# Fitting an antibody to a PEGA domain

How can an antibody grip a surface where oily side chains lie among charged ones and exposed strand backbone? It must cover the nonpolar patches without leaving buried polar groups short of partners. That is the problem posed by this site on a PEGA domain-containing protein from Streptosporangiaceae. All structures and binding effects here are computed, not measured.

Target sequence: MPSLTIALEEGFSGEQVRILLDGEVVFDQADVRTRMQLGMARMLTVEVSPGTHRIQVQVTPQGEPVEMEIDPATAPVVRVSRDVGGLSISASDAPPRYL

Starting antibody Fv: VH: QVQLQESGPGLVKPSETLSLTCTVSGGSIRSSNPNWGWIRQPPGKGLEWIGSIFNGIIALYNPSLKSRVTISVDTSKNQFSLKMNSMTAADTAVYYCARIKPITGPGKIREPEQYFEYWGQGTLVTVSS VL: QSALTQPPSVSGAPGQRVAISCTGSSANIGPGVYVHWYQQLPRTAPKLLIYGSSKRPSGVPDRFSGSQSGTSASLVITGLQPEDEADYFCQSLDTDLLATVFGTGTKVTVL

In silico complex, binder last:
Amino acid sequence: MPSLTIALEEGFSGEQVRILLDGEVVFDQADVRTRMQLGMARMLTVEVSPGTHRIQVQVTPQGEPVEMEIDPATAPVVRVSRDVGGLSISASDAPPRYL
Amino acid sequence: QVQLQESGPGLVKPSETLSLTCTVSGGSIRSSNPNWGWIRQPPGKGLEWIGSIFNGIIALYNPSLKSRVTISVDTSKNQFSLKMNSMTAADTAVYYCARIKPITGPGKIREPEQYFEYWGQGTLVTVSS
Amino acid sequence: QSALTQPPSVSGAPGQRVAISCTGSSANIGPGVYVHWYQQLPRTAPKLLIYGSSKRPSGVPDRFSGSQSGTSASLVITGLQPEDEADYFCQSLDTDLLATVFGTGTKVTVL
């Protein structure tokens, strides 16, 4: 089974963060905080079936959730950061396999 | 089976940059699983993790070394590399590259735990004037 | 920086049982954090011996077993053989540092 890496990176200051994978809660923790020595709050991995999956990230007490669809075969890393405008989510593409 | 071979200089002068390459054979470095790491061992001493790169994209580093270490992947050459700036005598060690696996399970999100499945033979790097 | 604590050495006669402890903190040996073990024969690279606290890779004899309780883990060798004379290292993730940490190492001597 392929794996996804989900990195909660910059701008977290003690929020409660919830991550949903295909509509199911897979992460729900308080006190998520970016650590200055790491530049990262959390780095998480999950095994998924091949094909497209939907990831949603929610922050309380406030902020619009973000979501995206992702296929681990082409984009195995999802990066999530927070700034004054809210959450941002992006995917990092895997390097080409057959070059 | 997957095989790993370290290559690079055996002697480095103080303050210079170490550059090591690990060549992977018997498998593709682009495989979505596994991931790659570097570990070192000073002569007669224990093992110290340097860093790991996940999915060829995102790296974790030993906090005590992070300011001077970079790990990268070159998929066209089936290689990954270690650069370590500002070498001192304390950096004299055998350097190992390794194939790693995270601890994962279907649908279960986990911390980036990893174990070192296969190791290269190691290459001694001596830092001396 | 941080290391898991292991006894510097243990010894036993052939056929005997030896146990190696690996002691950490809740940040690196605790619920949801696994411990892995490596064997390093003289002048060779380390080799994976136990992963996921208790699982053996293919080719590792069942006389090697691992377990974990509280903030400690243990590697047990039963039926000790002369070829088991080596250094043994435990390893886990420190969740406060997001860093892989190794134990201090234990030399097993076969008498």

Numbering is sequential along each chain. Each candidate is made from the best design so far, called the parent.

## Candidate 1: heavy-chain R30I/I58E

Heavy-chain R30 hydrogen-bonds to the backbone of target P95, and heavy-chain I58 rests against target M43 and V77. Is R30I/I58E predicted to weaken the interaction?

Result: Yes, greatly, and the parent stays. No reliable pose emerges. A carboxylate on a nonpolar patch is a plausible cause, though the lost arginine may also matter.

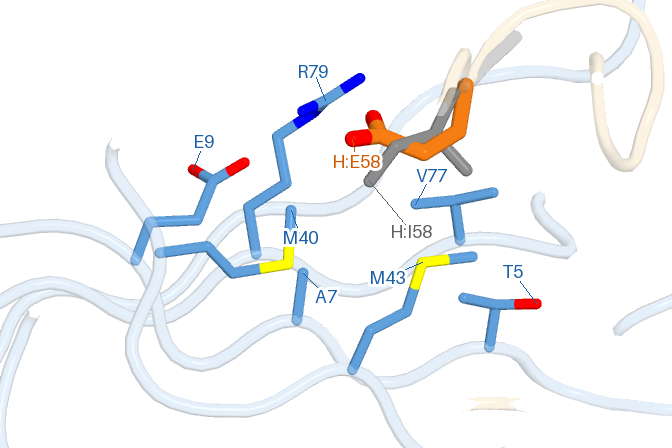
Heavy-chain I58E overlaid on the parent's pose, with the old side chain gray, the new one orange and target residues, including M43 and V77, blue. The close-ups each come from a single predicted structure, whose polar contacts are dashed; only those that persist from model to model count as bonds in the text.

## Candidate 2: heavy-chain I57V/I58E

Heavy-chain I57 touches target P76, V77, S92, A94 and P95, while its neighbour covers target M43 and V77. Does the I57V/I58E variant gain or lose predicted affinity?

Result: It loses heavily and is dropped. Its placement is uncertain. Suspicion falls on I58E, shared with candidate 1, since burying a charge is costly.

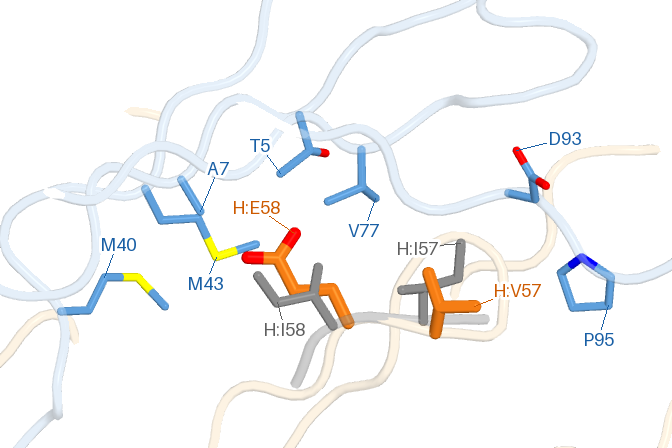
Heavy-chain I57V/I58E overlaid on the parent's pose near target M43, V77 and P95.

## Candidate 3: heavy-chain I57V

Alone, I57V trims a carbon from the side chain lying against target P76, V77, S92, A94 and P95. Does it hurt modelled binding?

Result: No, it helps, and this becomes the parent. The valine packs only against target V77, but hydrogen bonds appear from heavy-chain N55 to target S3 and from heavy-chain T75 to the backbone of target P96. The smaller residue may let the loop settle. This also implicates I58E in candidate 2's loss.

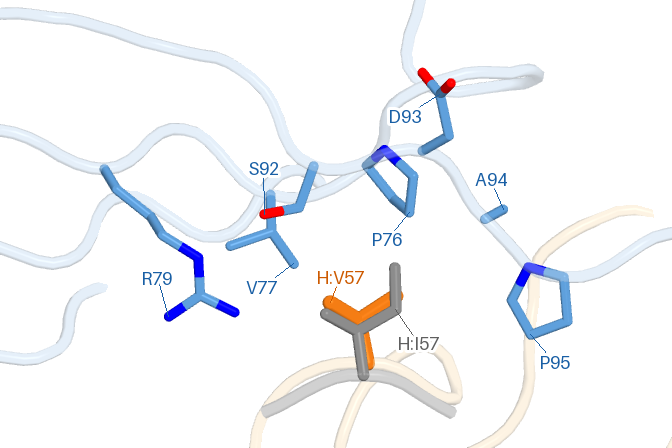
Heavy-chain I57V beside target V77, A94 and P95.

## Candidate 4: heavy-chain T104V/R110K

Heavy-chain T104 leans on target E47, and heavy-chain R110 pairs backbone to backbone with target T45. Is T104V/R110K expected to weaken the interaction?

Result: Yes, severely, so neither change is kept. There is no dependable pose to inspect. Losing a hydroxyl beside the glutamate could matter, but the two effects cannot be separated.

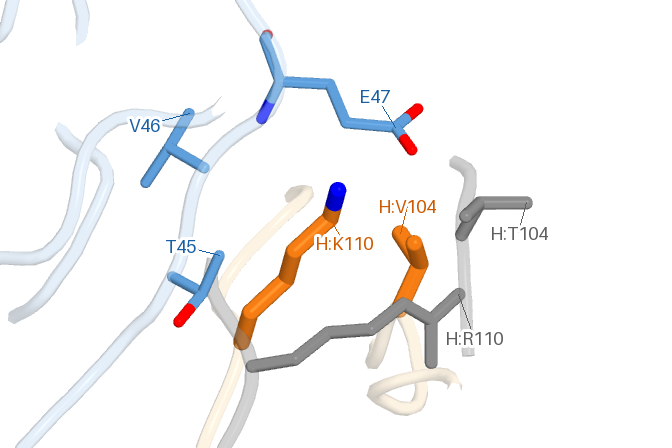
Heavy-chain T104V/R110K with target T45, V46 and E47.

## Candidate 5: light-chain L98I

Light-chain L98 sits against target R35 and L38. Does the L98I variant gain or lose computed affinity?

Result: Neither; it is about unchanged, and the parent stays. Isoleucine additionally reaches target M40, while heavy-chain K66 loses its hydrogen bond to the backbone of target Q37. These effects may offset each other.

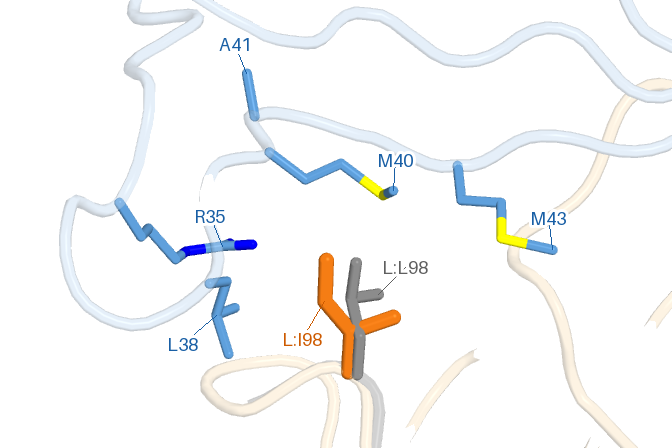
Light-chain L98I among target R35, L38 and M40.

## Candidate 6: heavy-chain I58V/T104I/I109K

Heavy-chain I58 covers target M43 and V77, heavy-chain T104 meets target E47, and heavy-chain I109 nestles among target V26, F27, L44 and V46. Does I58V/T104I/I109K hurt predicted binding?

Result: Yes, badly, and it is discarded. The complex cannot be modelled with confidence. Lysine in a hydrophobic cluster is the obvious suspect, although nothing isolates it.

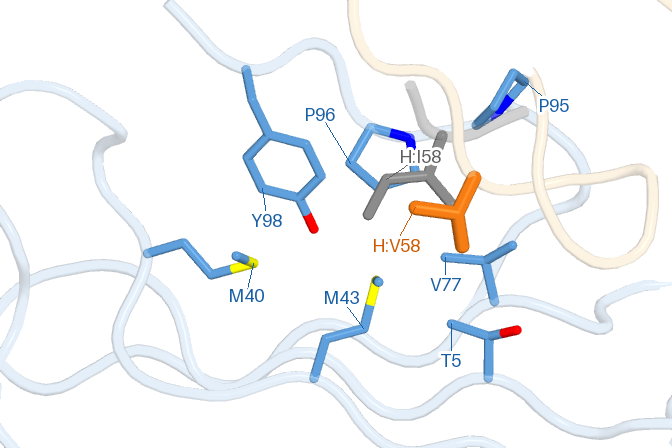
Heavy-chain I58V near target M40, M43 and V77.

## Candidate 7: heavy-chain S31A/S32E/N55H

The backbone of heavy-chain S31 hydrogen-bonds to target R97, and heavy-chain S32 grazes target S3 and R97. Heavy-chain N55 hydrogen-bonds to target S3 and T5 and contacts target P76 and V77. Does S31A/S32E/N55H weaken the modelled interaction?

Result: No, it tightens, and all three changes carry forward. Histidine keeps the asparagine's contacts except with target S3, alanine has no steady partner, and glutamate brushes target M1 and P2. New hydrogen bonds join heavy-chain N33 to target S3 and the heavy-chain V57 backbone to target R79. The benefit may lie in this shared rearrangement.

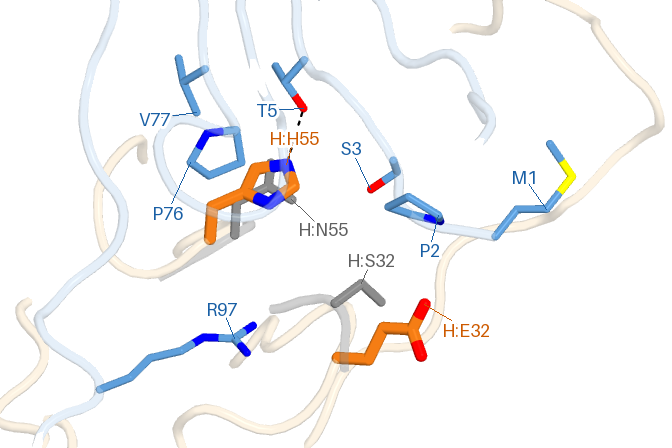
Heavy-chain S32E/N55H with target M1, S3, T5, P76 and V77.

## Candidate 8: light-chain D96P/L98I

Light-chain D96 hydrogen-bonds through its backbone to target R35, and light-chain L98 touches target L38. Does D96P/L98I gain or lose predicted affinity?

Result: It gains and becomes the parent. Proline only skims target R35 and L38, while isoleucine covers target L38 and M40. Target S3 trades its bond with heavy-chain N33 for packing against heavy-chain H55. Proline may help by stiffening the loop, since L98I alone is neutral, though on an earlier parent.

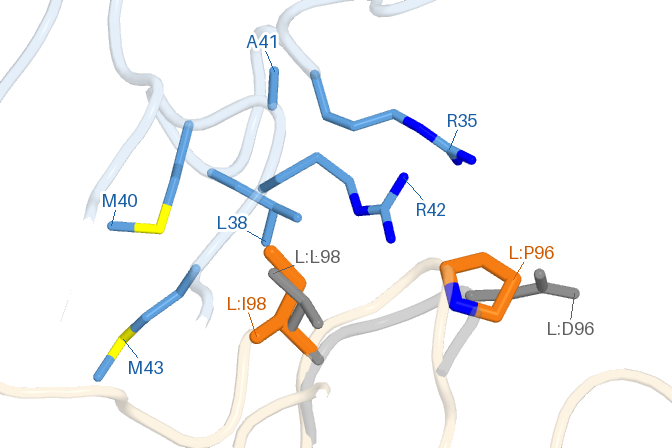
Light-chain D96P/L98I beside target R35, L38 and M40.

## Candidate 9: heavy-chain F54M/E111D, light-chain I98L

Heavy-chain F54 contacts target M43, heavy-chain E111 forms a salt bridge with target R42, and light-chain I98 covers target L38 and M40. Do these changes hurt computed binding?

Result: No, it is essentially unchanged, and the parent stays. Each replacement keeps the same partners, probably because it preserves nonpolar character or charge. Heavy-chain T75 also picks up target Y98.

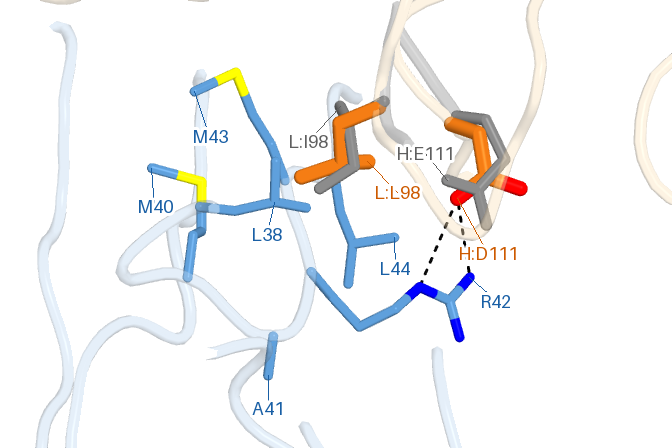
Light-chain I98L and heavy-chain E111D with target L38, M40 and R42.

## Candidate 10: heavy-chain H55R, light-chain P96D

Heavy-chain H55 hydrogen-bonds to target T5 amid target S3, P76 and V77. Light-chain P96 grazes target R35 and L38. Are H55R and P96D predicted to weaken the interaction?

Result: Yes, sharply, and both are dropped. No convincing pose forms. Arginine may be too long for the histidine's niche, and removing proline may loosen the light-chain loop.

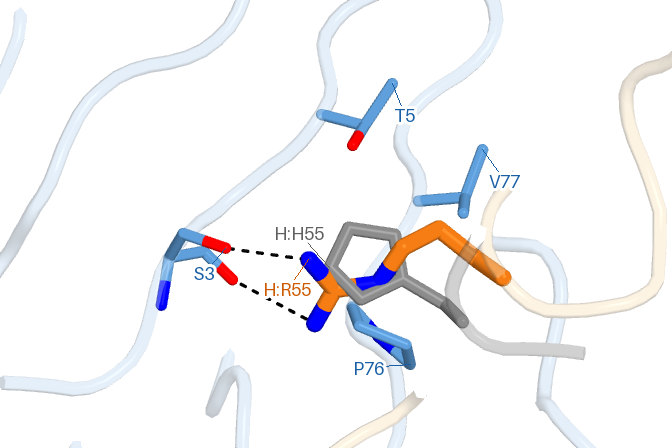
Heavy-chain H55R among target S3, T5, P76 and V77.

## Candidate 11: heavy-chain H55Y/R110V

Heavy-chain H55 lies among target S3, T5, P76 and V77, and heavy-chain R110 shares a backbone hydrogen bond with target T45. Does H55Y/R110V gain or lose modelled affinity?

Result: It loses a great deal, and the parent stays. With no trustworthy pose, explanations are tentative: tyrosine may crowd its site, or the arginine side chain may matter more than its contacts suggest.

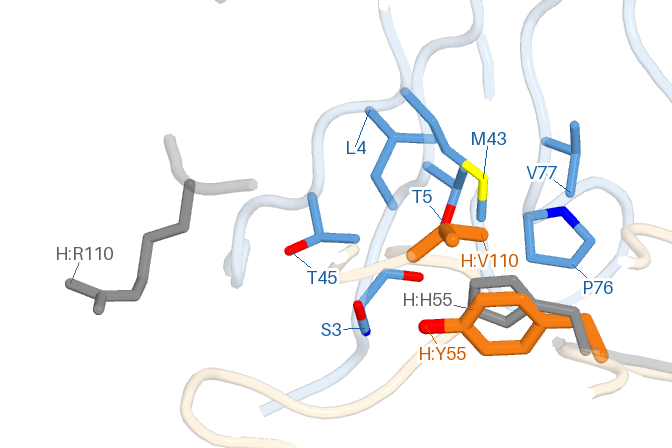
Heavy-chain H55Y/R110V overlaid on the parent's pose near target T5, T45 and V77.

## Candidate 12: heavy-chain P112L

Heavy-chain P112 rests on target M43. Does P112L hurt predicted binding?

Result: No, it is about the same, and the parent stays. Leucine, which has the backbone NH that proline lacks, pairs with the backbone of target M43 and packs against target M43 and T45. However, heavy-chain F54 leaves target M43 and heavy-chain H55 leaves target S3, perhaps cancelling the benefit.

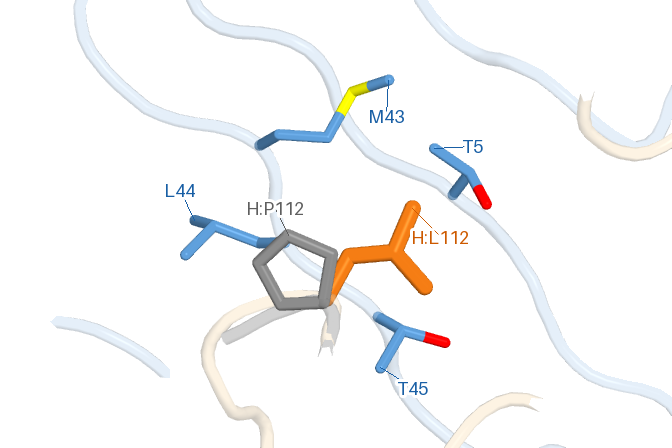
Heavy-chain P112L beside target M43, L44 and T45.

## Candidate 13: heavy-chain G105E/P112L

Heavy-chain G105 scarcely reaches target E47, and heavy-chain P112 contacts target M43. Does G105E/P112L weaken the computed interaction?

Result: No, it tightens, and both changes carry forward. The gains and losses of candidate 12 recur, and heavy-chain E105 adds a backbone-to-backbone hydrogen bond with target E47. G105E therefore appears to make the difference, at least alongside the leucine. Replacing flexible glycine may steady the backbone for pairing.

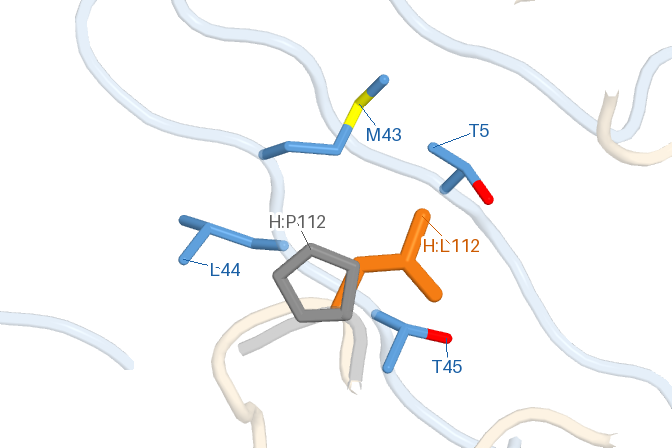
Heavy-chain P112L with target T5, M43 and T45.

## Candidate 14: heavy-chain E111D

Heavy-chain E111 forms a salt bridge with target R42. Does the shorter E111D variant gain or lose predicted affinity?

Result: Neither, to any clear degree, so glutamate stays. Aspartate keeps the bridge, suggesting that either length can deliver the charge.

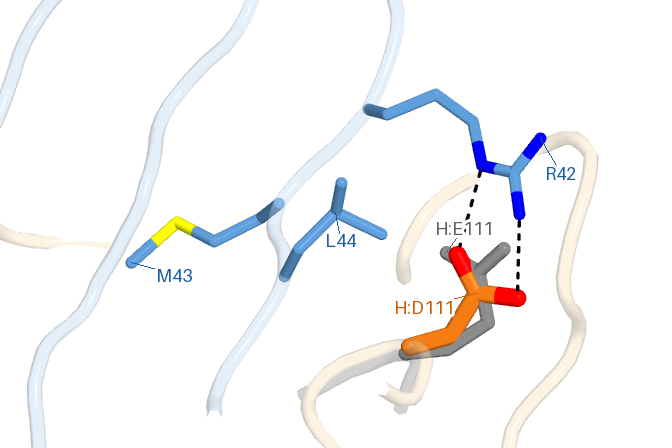
Heavy-chain E111D near target R42, M43 and L44.

## Candidate 15: heavy-chain P106R/R110Y

Heavy-chain P106 lies against target E47, and heavy-chain R110 pairs with the backbone of target T45. Does P106R/R110Y hurt modelled binding?

Result: Yes, and it is set aside. Tyrosine keeps the pairing, while the new arginine touches target M1 and bonds through its backbone to target E47. Heavy-chain E32 and K66 gain hydrogen bonds to the backbones of target M1 and L38, respectively. Heavy-chain E105, however, loses its pairing with target E47, which may outweigh these additions.

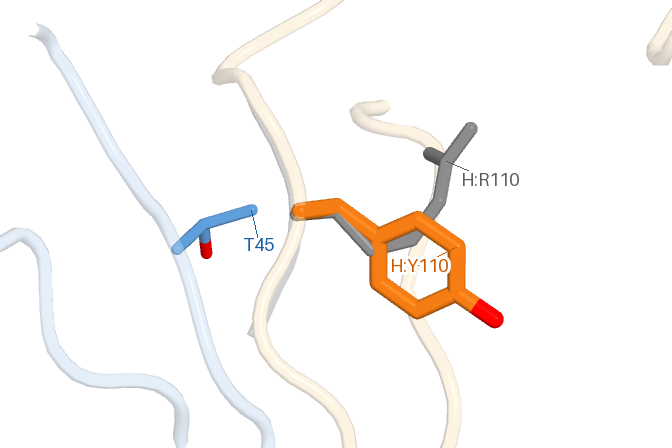
Heavy-chain R110Y beside target T45.

## Candidate 16: heavy-chain H55I/R110T

Heavy-chain H55 hydrogen-bonds to target T5 and touches target P76 and V77, while heavy-chain R110 pairs with target T45. Is H55I/R110T expected to weaken the interaction?

Result: Yes, greatly, and the parent stays. Threonine keeps the backbone bond, but isoleucine finds no stable contact and the antibody shifts. Heavy-chain V57 meets target T5, heavy-chain I58 leaves target V77 and R79, and heavy-chain L60 leaves target M43. Losing histidine's polar anchor plausibly starts the slide.

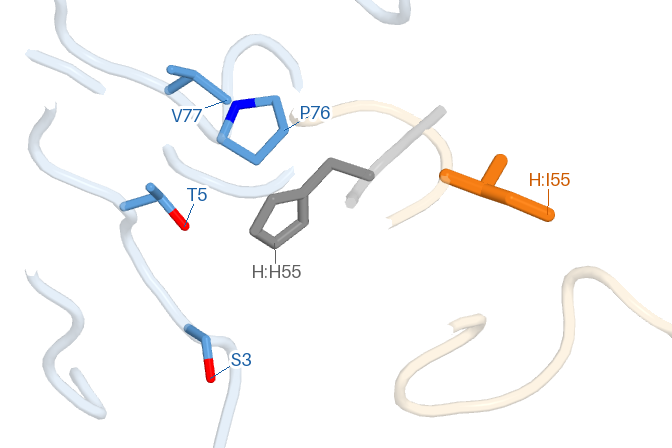
Heavy-chain H55I with target S3, T5, P76 and V77.

## Candidate 17: heavy-chain R30K/G56Y/G107V

Heavy-chain R30 lies along target R97 and hydrogen-bonds to the backbone of target Y98. Heavy-chain G56 grazes target P95, and heavy-chain G107 pairs with the backbone of target E47. Does R30K/G56Y/G107V gain or lose computed affinity?

Result: It loses heavily and is discarded. Tyrosine packs against target P95 and valine keeps the pairing, but lysine only brushes target P96, R97 and Y98. The lost arginine contacts, or strain from replacing the glycines, could be responsible.

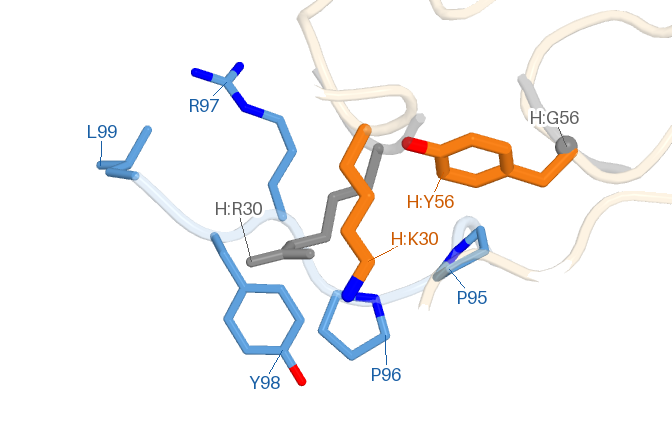
Heavy-chain R30K/G56Y near target P95, R97 and Y98.

## Candidate 18: heavy-chain V57N/L60I/L112W

Heavy-chain V57 touches target V77, A94 and P95, and its backbone bonds to target R79. Heavy-chain L60 covers target M40 and M43, and heavy-chain L112 engages target M43 and T45. Does V57N/L60I/L112W hurt predicted binding?

Result: Yes, severely, and the parent stays. Tryptophan preserves the leucine's contacts, but asparagine merely grazes target D93 and isoleucine loses target M40. Heavy-chain F54 gains target T5 and M43, and heavy-chain K66 bonds to the backbone of target L38. The lost nonpolar packing probably counts for more.

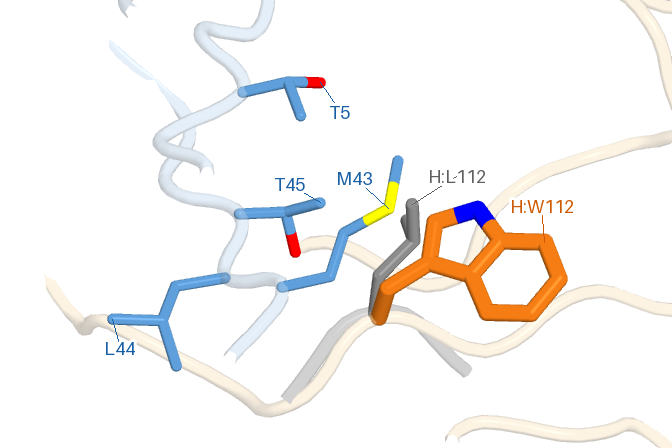
Heavy-chain L112W beside target M43, L44 and T45.

## What this target wants from a binder

Candidate 13 is the best design overall, with predicted binding far better than the start. It carries heavy-chain S31A/S32E/N55H/I57V/G105E/P112L and light-chain D96P/L98I.

Final sequence: VH: QVQLQESGPGLVKPSETLSLTCTVSGGSIRAENPNWGWIRQPPGKGLEWIGSIFHGVIALYNPSLKSRVTISVDTSKNQFSLKMNSMTAADTAVYYCARIKPITEPGKIRELEQYFEYWGQGTLVTVSS VL: QSALTQPPSVSGAPGQRVAISCTGSSANIGPGVYVHWYQQLPRTAPKLLIYGSSKRPSGVPDRFSGSQSGTSASLVITGLQPEDEADYFCQSLDTPLIATVFGTGTKVTVL

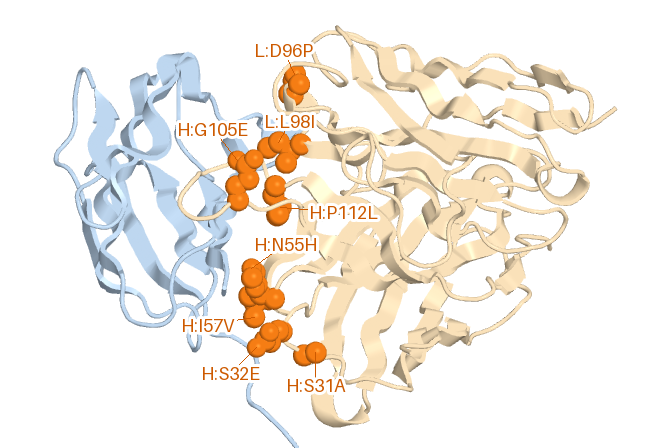
The whole final complex, with the target pale blue, the binder pale orange and side chains that differ from the start as orange spheres.

The predictions favor a heavy-chain loop that pairs with the target's strand: positions 105 and 107 with target E47, 110 with target T45, and 112 with target M43. Along it, heavy-chain T104 hydrogen-bonds to target E47, and either acidic residue at heavy-chain 111 serves target R42.

They also favor nonpolar side chains on the oily patches. Heavy-chain I109 meets target V26, F27, L44 and V46, while heavy-chain V57, I58 and L60 together cover target V77, M43 and M40, with valine preferred to isoleucine at 57. Leucine or isoleucine at light-chain 98 suits target L38 and M40. Polar anchors come from heavy-chain H55 at target T5 and heavy-chain R30 at the backbone of target Y98.

The clearest thing to avoid is glutamate at heavy-chain 58. Other heavy-chain warnings rest on combined changes and are less certain: lysine at 109, asparagine at 57, larger or purely nonpolar residues at 55, and replacement of R30 or R110. Added contacts alone do not ensure better predicted binding, so each needs weighing against what is lost elsewhere.